# Substitutions in an antibody Fv against a DUF952 protein

The target is a DUF952 domain-containing protein from Flavobacteriaceae.

Target sequence: MVLYEYMRLSDPQQWNELCNNGQIITHFASIDCKYSLYGLHKFIVEVELCITTDKIIGKKPFVETHAMEKYLGNFNIN

Starting heavy chain (HC) and light chain (LC), each numbered sequentially: VH: QITLKESGPTLVKPTQTLTLTCTFSGFDLSEPFEQVSWIRQPPGKALEWLALINGGDSKQNNPSLKSRLTVTKDTSKNQVVLTMTNMDPVDTATYYCARFLQPSSRMYWGQGTLVTVSS VL: DIQMTQSPSSLSTSVGDRVTITCRASQGISNFLAWYQQKPGKAPKLLIYEATTLESGVASRFSGSGSGTDFTFTISSLQPEDVATYFCQQSFQNQWTFGQGTKLEIK

Modelled complex:
């Protein structure tokens, strides 16, 4: 499944696809934001959480872009 | 406020089937990434993960327990049910249900219920 | 599955001492590691998640470090109320696995 096909799914279908087939990569947190980064097929899905409640606010699917820059601080490699 | 509570029999005879219910509040198990797991701890031993069910209806069982485990949910009642067949004295343990939300790595445990398997 | 090897299995030390417990994963788990405190007859209490993040309401003397395969849990100055068994747990896979525990006692 490519990004365009994913974005045509209904919102519940997009969440279900991410929950079943997504691979967690890392987390990012700062003073005012909290995100979890997932790999899905050949694209990325960024899940946003409320910094104070940890509730899921939403998601943003994308291919590799400028949006990846906040995650480039560390990939854990042993 | 997230809470979970285990309920069911505290004494089971060998070969019988155990049915435990996890009743929860503070989250909706039809929502994405919401997950309830069952974990047990034999007296004085390490914790052992048993099974899970999530908001997408995905189910996973510990392969070492094979087909002994069935997990189901009723989201209208905020309940998860664990069924474990062919109970044996080695299955004596405290049984917990726990909620996990993977994007936040946040985990909430029930108080646990001790199940004793003996004649 | 991912095996969690915890060391030591027991530890006896004095109030005020620094306590260090280690956990090693059989494969890389990034930072998907939690540390728990468990007292007899009680459910496990989450202290640290994501390897380094303190749970709300947990005392600052507790800390965690590491990523990948090697993780460390530290009590900077042992207090009497810290007598318990401590476990690590990986959440990298849905099939959670736990360290065997470290029983912590005071001399």
């Amino acid at each position: 499944m490519v990004l365009y096909e994913y974005m045509r799914l209904s919102d519940p279908q997009q969440w279900n696809e991410l929950c079943n087939n997504g691979q967690i990569i890392t987390h990012f947190a700062s003073i005012d934001c909290k995100y979890s980064l997932y790999g899905l097929h050949k694209f990325i899905v960024e899940v946003e959480l409320c910094i104070t409640t940890d509730k899921i606010i939403g998601k943003k699917p994308f291919v590799e872009t400028h949006a990846m820059e906040k995650y480039l601080g560390n990939f854990n490699i042993n | 406020q997230i809470t979970l509570k285990e309920s069911g029999p505290t004494l089971v005879k060998p070969t019988q089937t155990l049915t435990l219910t996890c009743t929860f509040s503070g989250f909706d198990l039809s929502e994405p990434f919401e997950q309830v797991s069952w974990i047990r701890q034999p007296p004085g031993k390490a914790l052992e993960w048993l099974a899970l069910i999530n908001g997408g209806d995905s189910k996973q069982n510990n392969p070492s327990l094979k087909s002994r485990l069935t997990v189901t949910k009723d989201t209208s009642k905020n309940q998860v049910v664990l069924t474990m067949t062919n109970m044996d004295p080695v299955d004596t343990a405290t049984y917990y249900c726990a909620r996990f939300l993977q994007p936040s790595s946040r985990m909430y445990w029930g108080q646990g219920t001790l199940v004793t398997v003996s004649s | 599955d991912i095996q969690m090897t915890q060391s030591p299995s027991s530890l006896s030390t004095s109030v005020g001492d620094r306590v260090t417990i280690t956990c090693r994963a059989s494969q890389g788990i990034s930072n998907f590691l939690a540390w728990y405190q468990q007292k007899p007859g009680k459910a496990p209490k989450l202290l640290i998640y994501e390897a380094t993040t303190l749970e709300s309401g947990v005392a600052s003397r507790f800390s965690g470090s590491g990523s990948g395969t090697d993780f460390t849990f530290t009590i900077s100055s042992l207090q009497p109320e810290d007598v318990a068994t401590y476990f690590c747990q990986q959440s990298f896979q849905n099939q959670w696995t736990f360290g065997q525990g470290t029983k912590l006692e005071i001399k």

Every structure and outcome here is a computational prediction, with no laboratory measurement behind it.

## Step 1: LC Ser30 to Phe

What happens when LC Ser30, in CDR-L1, becomes a bulky phenylalanine?

Result: This is a predicted loss, so the starting design remains the current lead. The serine only grazes target Ile25 and Asn76. With phenylalanine the complex cannot be modelled reliably, leaving the cause open.

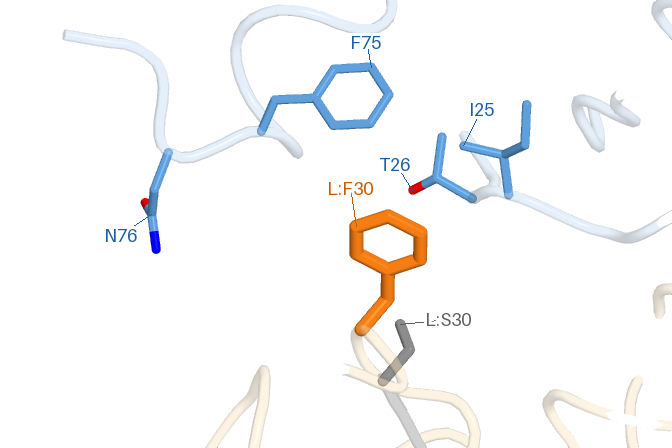
LC Ser30 (gray) to Phe (orange), with target Ile25, Thr26, Phe75 and Asn76 in blue. Here and below, any dashes link polar atoms that lie close in one sampled model; the text counts only contacts that most of the models share.

## Step 2: HC Gly56 to Arg

How does the design fare with arginine replacing HC Gly56 in CDR-H2?

Result: The substitution is predicted to destabilize the complex and is dropped. Glycine lies just within reach of Asn16, on a target helix. The arginine variant's placement is too uncertain to show what the long, charged side chain does there.

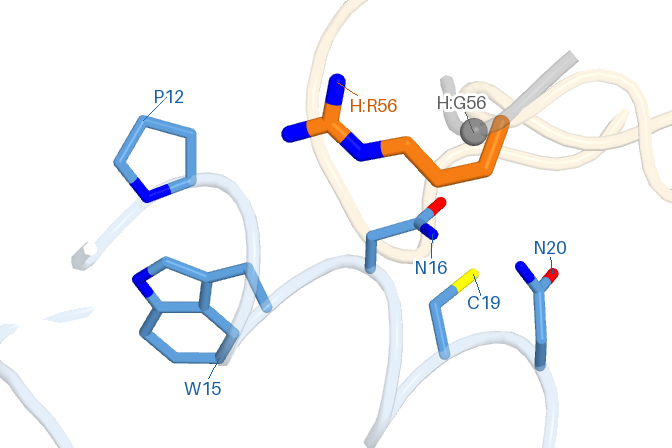
HC Gly56 to Arg, beside target Trp15, Asn16, Cys19 and Asn20.

## Step 3: HC Ser58 to Gly and LC Trp96 to Leu

What follows from shrinking both HC Ser58 in CDR-H2 and LC Trp96 in CDR-L3?

Result: The pair gives a predicted gain and becomes the current lead. HC residue 58 only brushes target Asn20 before and after, and LC residue 96 makes no lasting target contact in either form. The contacts do not explain the gain, and neither substitution can take the credit alone.

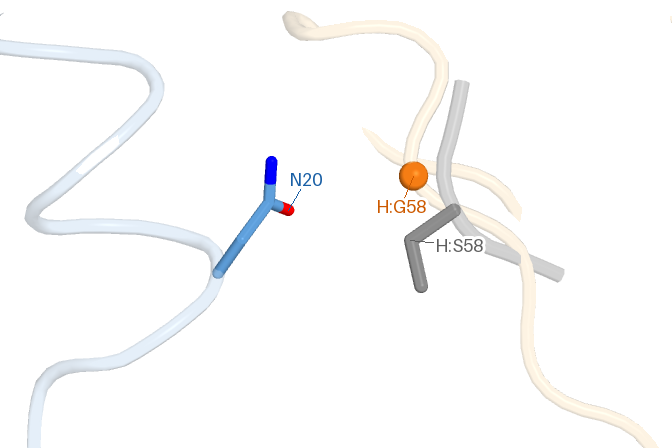
HC Ser58 to Gly, next to target Asn20.

## Step 4: HC Pro103 to Asn and LC Phe92 to Leu

What if HC Pro103 in CDR-H3 becomes asparagine while LC Phe92 in CDR-L3 becomes leucine?

Result: A loss is predicted, and neither is kept. The proline's backbone hydrogen-bonds to target His27 and Ser36, while its ring rests against Tyr38, Val47 and Leu49. Asparagine retains only the Leu49 contact, and neighboring HC Gln102 lets go of target Tyr38. LC Leu92 keeps a backbone hydrogen bond to target Gln23 but loses the packing there. Proline's rigidity may organize CDR-H3, though either substitution could be responsible.

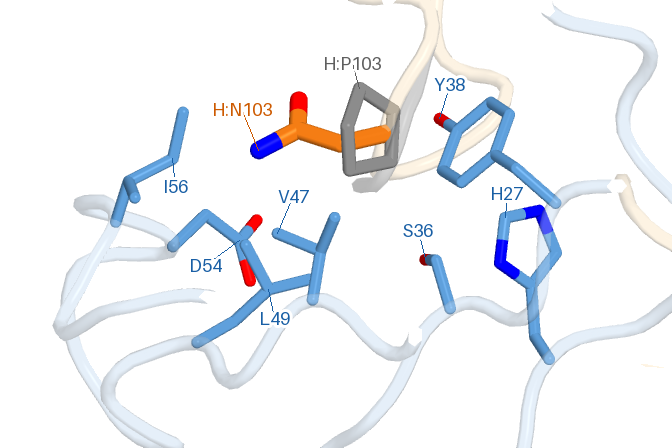
HC Pro103 to Asn, among target His27, Ser36, Tyr38, Val47 and Leu49.

## Step 5: LC Ser30 to Met

How does a flexible, nonpolar methionine do in place of LC Ser30?

Result: It brings a large predicted loss and is discarded. Methionine packs against target Ile25 and Thr26, where serine hardly reaches Ile25. However, HC Gln102 loses its packing with target Ile24 and Tyr38, along with its hydrogen bond to Tyr38. The new contact may shift the binder at the expense of more valuable ones.

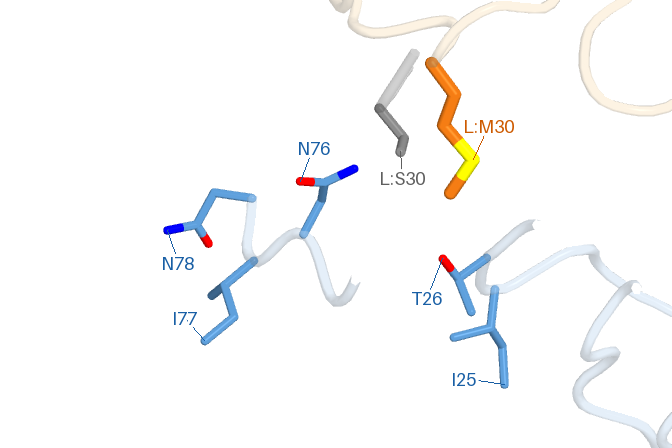
LC Ser30 to Met, near target Ile25, Thr26 and Asn76.

## Step 6: HC Gln102 to Leu

What is the effect of exchanging HC Gln102, in CDR-H3, for leucine?

Result: Leucine is predicted to destabilize the complex greatly, so glutamine stays. Glutamine lies against target Ile24 and Tyr38 and hydrogen-bonds to the latter. The variant yields no dependable structure, but leucine's side chain cannot form that bond, which plausibly contributes.

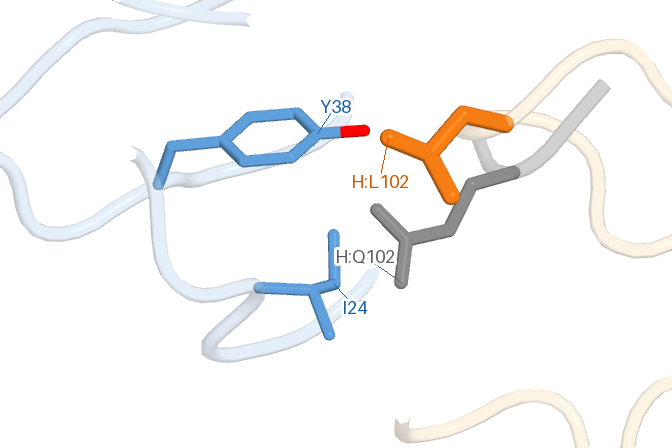
HC Gln102 to Leu, with target Ile24 and Tyr38.

## Step 7: HC Arg106 to Tyr and LC Ser30 to Tyr

What do tyrosines do in place of both HC Arg106, in CDR-H3, and LC Ser30?

Result: The predicted loss is large, and the current lead stands. The arginine forms a salt bridge with target Asp54, although it also sits near the like-charged Lys34. Tyrosine has no charge to sustain that bridge, and LC Ser30, which skims target Ile25, again gains bulk. With no trustworthy model of the variant, both remain possible causes.

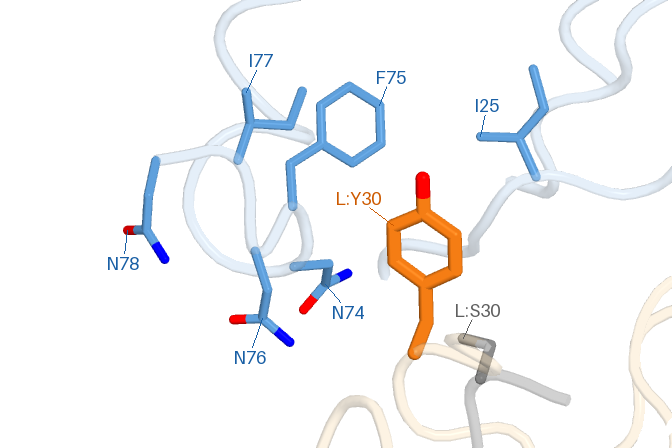
LC Ser30 to Tyr, near target Ile25 and the stretch from Asn74 to Asn78.

## Step 8: HC Gln102 to Asn

What if HC Gln102 keeps its amide but is shortened to asparagine?

Result: The outcome is a predicted loss, and glutamine is retained. Asparagine still hydrogen-bonds to target Tyr38 but no longer packs against it or Ile24, and HC Pro103 slips off target Val47. Taken with step 6, this suggests that the position needs glutamine's reach as well as its polar tip.

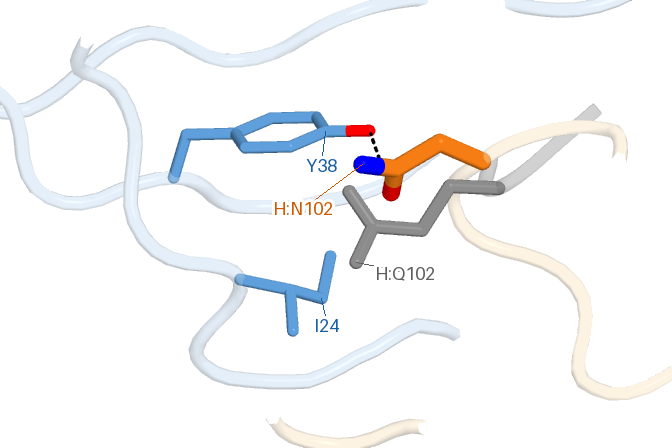
HC Gln102 to Asn, beside target Ile24 and Tyr38.

## Step 9: HC Pro103 to Leu and LC Ser30 to Val

How do two aliphatic replacements fare, leucine for HC Pro103 and valine for LC Ser30?

Result: Together they are predicted to destabilize the complex and are set aside. Leucine packs against target Tyr38, Leu49 and Ile56, but the backbone hydrogen bonds to His27 and Ser36 vanish, as does the salt bridge from HC Arg106 to target Asp54. Valine, like serine, scarcely meets target Ile25. Nonpolar bulk seems a poor substitute for proline's geometry, though valine may share the blame.

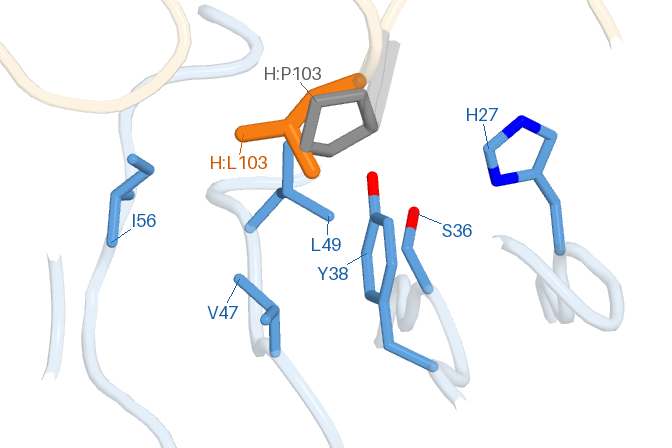
HC Pro103 to Leu, among target His27, Ser36, Tyr38, Leu49 and Ile56.

## Step 10: HC Gly56 to Lys and HC Arg106 to Lys

What comes of replacing both HC Gly56 and HC Arg106 with lysine?

Result: Predicted stability is about unchanged, and the current lead is kept. HC Lys106 preserves the salt bridge to target Asp54, still near Lys34, while HC Lys56 only grazes target Asn16. Hydrogen bonds from HC Asn54 to target Asn20 and from LC Phe92 to target Gln23 disappear. Both lysines appear tolerable, unless their effects cancel.

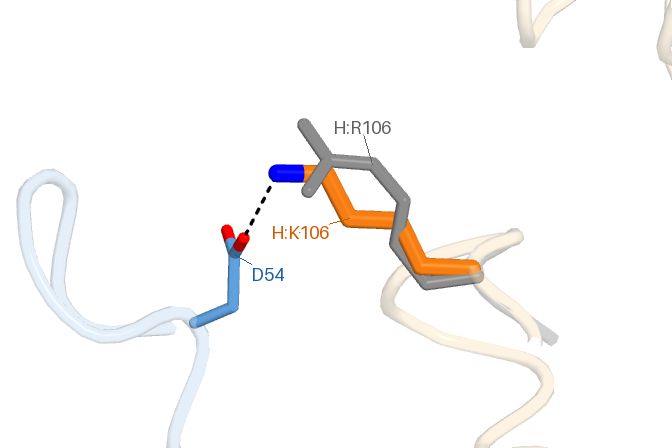
HC Arg106 to Lys, with target Asp54.

## Step 11: HC Ser104 to Tyr

What happens when HC Ser104, in CDR-H3, grows into a tyrosine?

Result: A predicted loss leaves serine in place. Either residue packs against target Asp54. With tyrosine, HC Pro103 loses its bond to target Ser36 and its contact with Val47, and the HC Arg106 salt bridge breaks. New contacts from HC Asn54 and LC Asn94 to target Cys19 apparently fail to offset the disturbed loop.

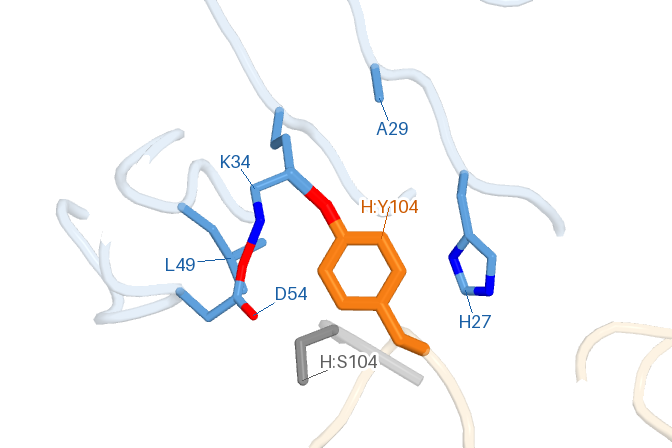
HC Ser104 to Tyr, near target His27, Lys34, Leu49 and Asp54.

## Step 12: HC Gly56 to Tyr

What happens when tyrosine takes the place of HC Gly56?

Result: It is predicted to stabilize the complex and joins the current lead. Where glycine merely brushes target Asn16 and Asn20, tyrosine lies against Trp15, Asn16 and Cys19. Neighboring HC Asp57 now packs against target Asn16 and hydrogen-bonds to it through both backbone and side chain. The flat ring probably suits this partly nonpolar helix face and helps seat CDR-H2.

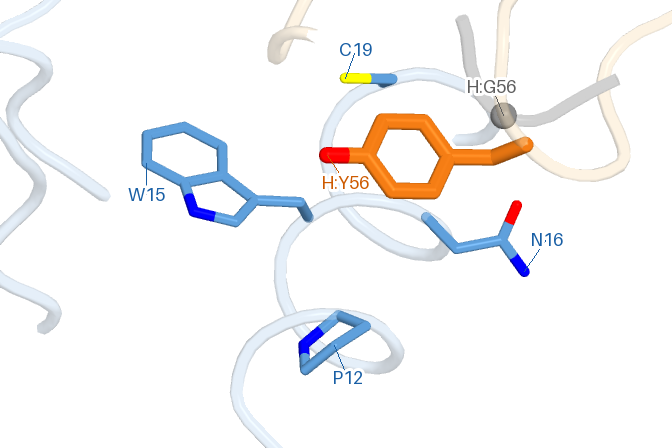
HC Gly56 to Tyr, beside target Pro12, Trp15, Asn16 and Cys19.

## Step 13: HC Tyr56 to Arg and LC Phe92 to Ile

How does the design respond when HC Tyr56 becomes arginine and LC Phe92 becomes isoleucine?

Result: This pair is a predicted loss and is not carried forward. Arginine touches and hydrogen-bonds to target Asn16 but gives up Trp15 and Cys19, and HC Asp57 loses its hold on Asn16. Isoleucine keeps the backbone bond to target Gln23 without the packing. The loss of either aromatic surface could account for the outcome.

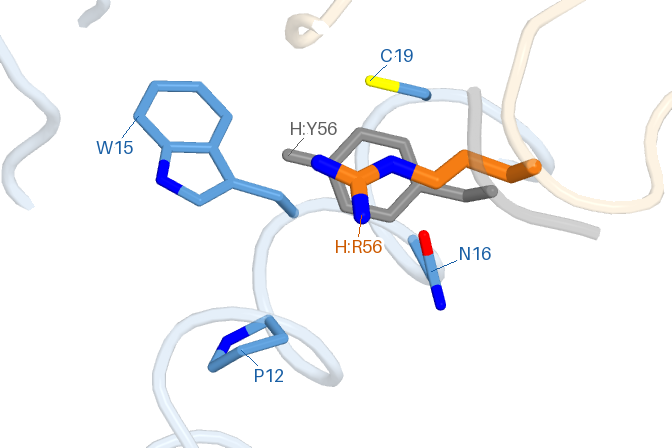
HC Tyr56 to Arg, with target Pro12, Trp15, Asn16 and Cys19.

## Step 14: HC Leu101 to Phe

What does phenylalanine do in place of HC Leu101 in CDR-H3?

Result: The substitution is a predicted gain and enters the current lead. Leucine hardly reaches target Asp54 and Ile56, whereas phenylalanine settles against Leu49 and Ile56. HC Pro32 also picks up target Ile56, although HC Pro103 loses contact with target Tyr38. The larger ring likely covers a hydrophobic patch that leucine leaves open.

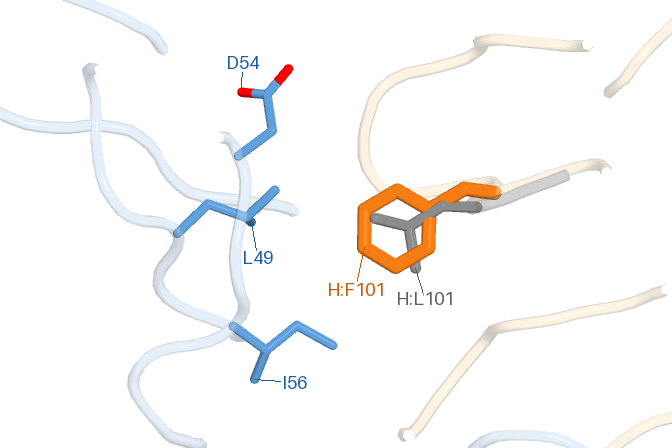
HC Leu101 to Phe, near target Leu49, Asp54 and Ile56.

## Step 15: LC Phe32 to Val

What follows when LC Phe32, in CDR-L1, is exchanged for valine?

Result: Valine is predicted to destabilize the complex, so phenylalanine remains. The ring spans the target strand from Ile24 through His27, while valine meets only Ile24 and His27. LC Ser30 gains hydrogen bonds to target Ile25 and Thr26, but HC Asp57 loses its bonds to target Asn16 and HC Pro32 leaves target Ile56. Broad coverage of this strand may steady the whole interface.

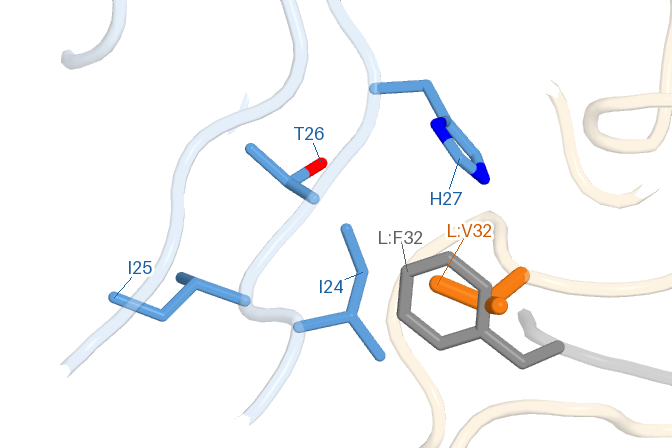
LC Phe32 to Val, along target Ile24, Ile25, Thr26 and His27.

## Step 16: HC Phe33 to Tyr and HC Asp57 to Arg

What if HC Phe33 in CDR-H1 gains a hydroxyl while HC Asp57 in CDR-H2 reverses its charge?

Result: A large loss is predicted, and both are rejected. Tyrosine keeps phenylalanine's contacts with target Trp15, Leu18, Cys19, Tyr38 and Ile56 and adds a hydrogen bond to the Leu18 backbone. Arginine retains only the backbone bond to target Asn16, and HC Pro32 parts from target Ile56. The cost may come from burying a hydroxyl, from losing aspartate's side-chain contacts, or both.

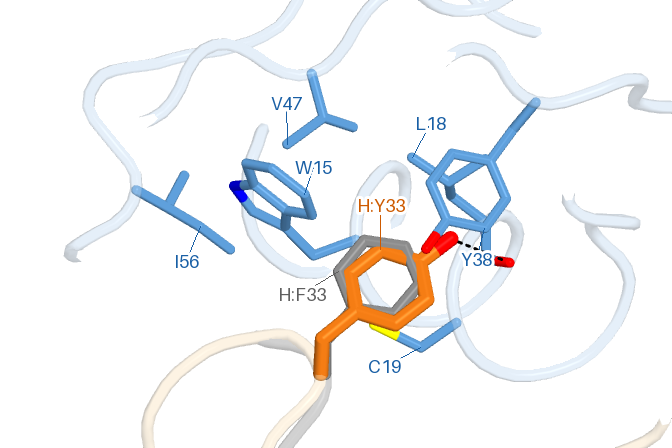
HC Phe33 to Tyr, among target Trp15, Leu18, Cys19, Tyr38 and Ile56.

## Step 17: HC Ser105 to Asn

How does asparagine compare with HC Ser105 in CDR-H3?

Result: The prediction is essentially neutral, and the current lead keeps serine. Its hydrogen bond to target His27 gives way to a glancing contact, and LC Glu50 stops packing against the same histidine. These particular contacts seem to contribute little.

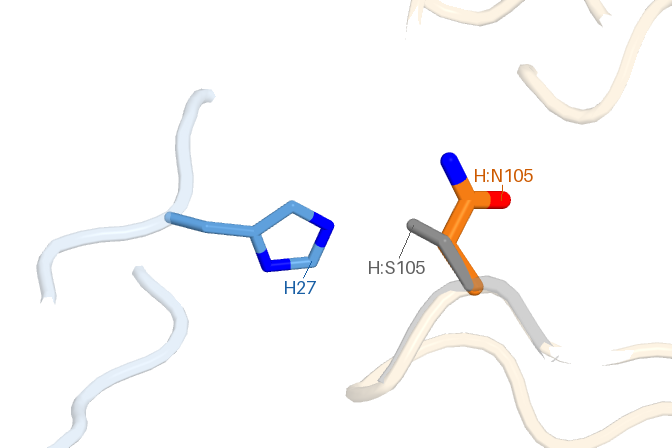
HC Ser105 to Asn, next to target His27.

## Step 18: HC Phe33 to Leu and LC Phe92 to Thr

What comes of trading HC Phe33 for leucine and LC Phe92 for threonine?

Result: The pair is predicted to destabilize the complex and is dropped. Leucine reaches target Val47 but abandons Leu18 and Cys19. Threonine packs against target Gln23 and Ile24, its backbone bond moving from the former to the latter. CDR-H2 also rearranges its contacts with target Asn16 and Asn20. Poorer coverage of the helix is a plausible cause, though the substitutions are not separated.

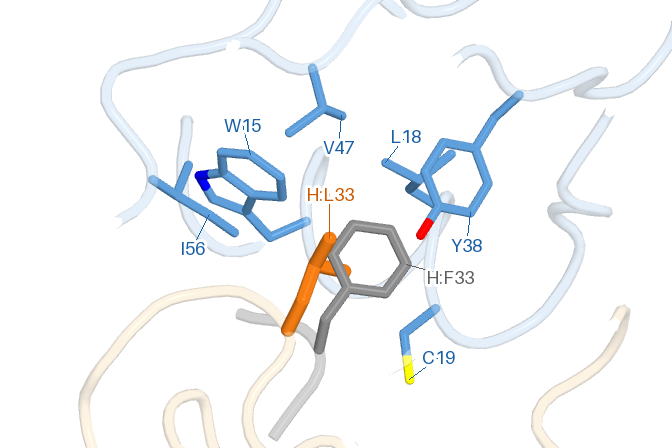
HC Phe33 to Leu, among target Trp15, Leu18, Cys19, Tyr38 and Val47.

## The final design

The best design overall is the lead from step 14, a large predicted gain over the start. It carries HC Gly56 to Tyr, HC Ser58 to Gly, HC Leu101 to Phe and LC Trp96 to Leu. Its interface is modelled with confidence, though real binding is untested.

Final sequences: VH: QITLKESGPTLVKPTQTLTLTCTFSGFDLSEPFEQVSWIRQPPGKALEWLALINGYDGKQNNPSLKSRLTVTKDTSKNQVVLTMTNMDPVDTATYYCARFFQPSSRMYWGQGTLVTVSS VL: DIQMTQSPSSLSTSVGDRVTITCRASQGISNFLAWYQQKPGKAPKLLIYEATTLESGVASRFSGSGSGTDFTFTISSLQPEDVATYFCQQSFQNQLTFGQGTKLEIK

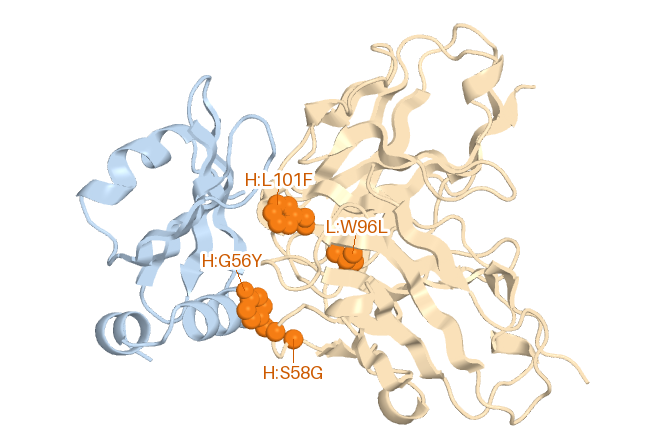
The final complex, with the target pale blue, the binder pale orange and side chains that differ from the start as orange spheres.

## What this target wants from a binder

The predictions favor aromatic rings on the target's nonpolar surfaces. Single substitutions support HC Tyr56 on the helix bearing Trp15 and Cys19, HC Phe101 against Leu49 and Ile56, and LC Phe32 along the strand from Ile24 to His27. HC Phe33, HC Asp57 and LC Phe92 also look worth keeping, although they are changed only in pairs.

In CDR-H3, the predictions favor a long amide, HC Gln102, which both packs against and hydrogen-bonds to target Tyr38, and a small HC Ser104. Paired substitutions point to proline at HC 103, with its backbone bonded to target His27 and Ser36. HC 105 accepts serine or asparagine. A positive residue at HC 106 may help, but its salt bridge is not among the final design's contacts.

The changes to avoid are bulky residues at LC 30, arginine at HC 56 and smaller replacements for the rings that touch the target. An added contact tends to be a predicted loss when it comes at the cost of those made by HC Gln102 and HC Pro103, unless, as with HC Phe101, their hydrogen bonds survive.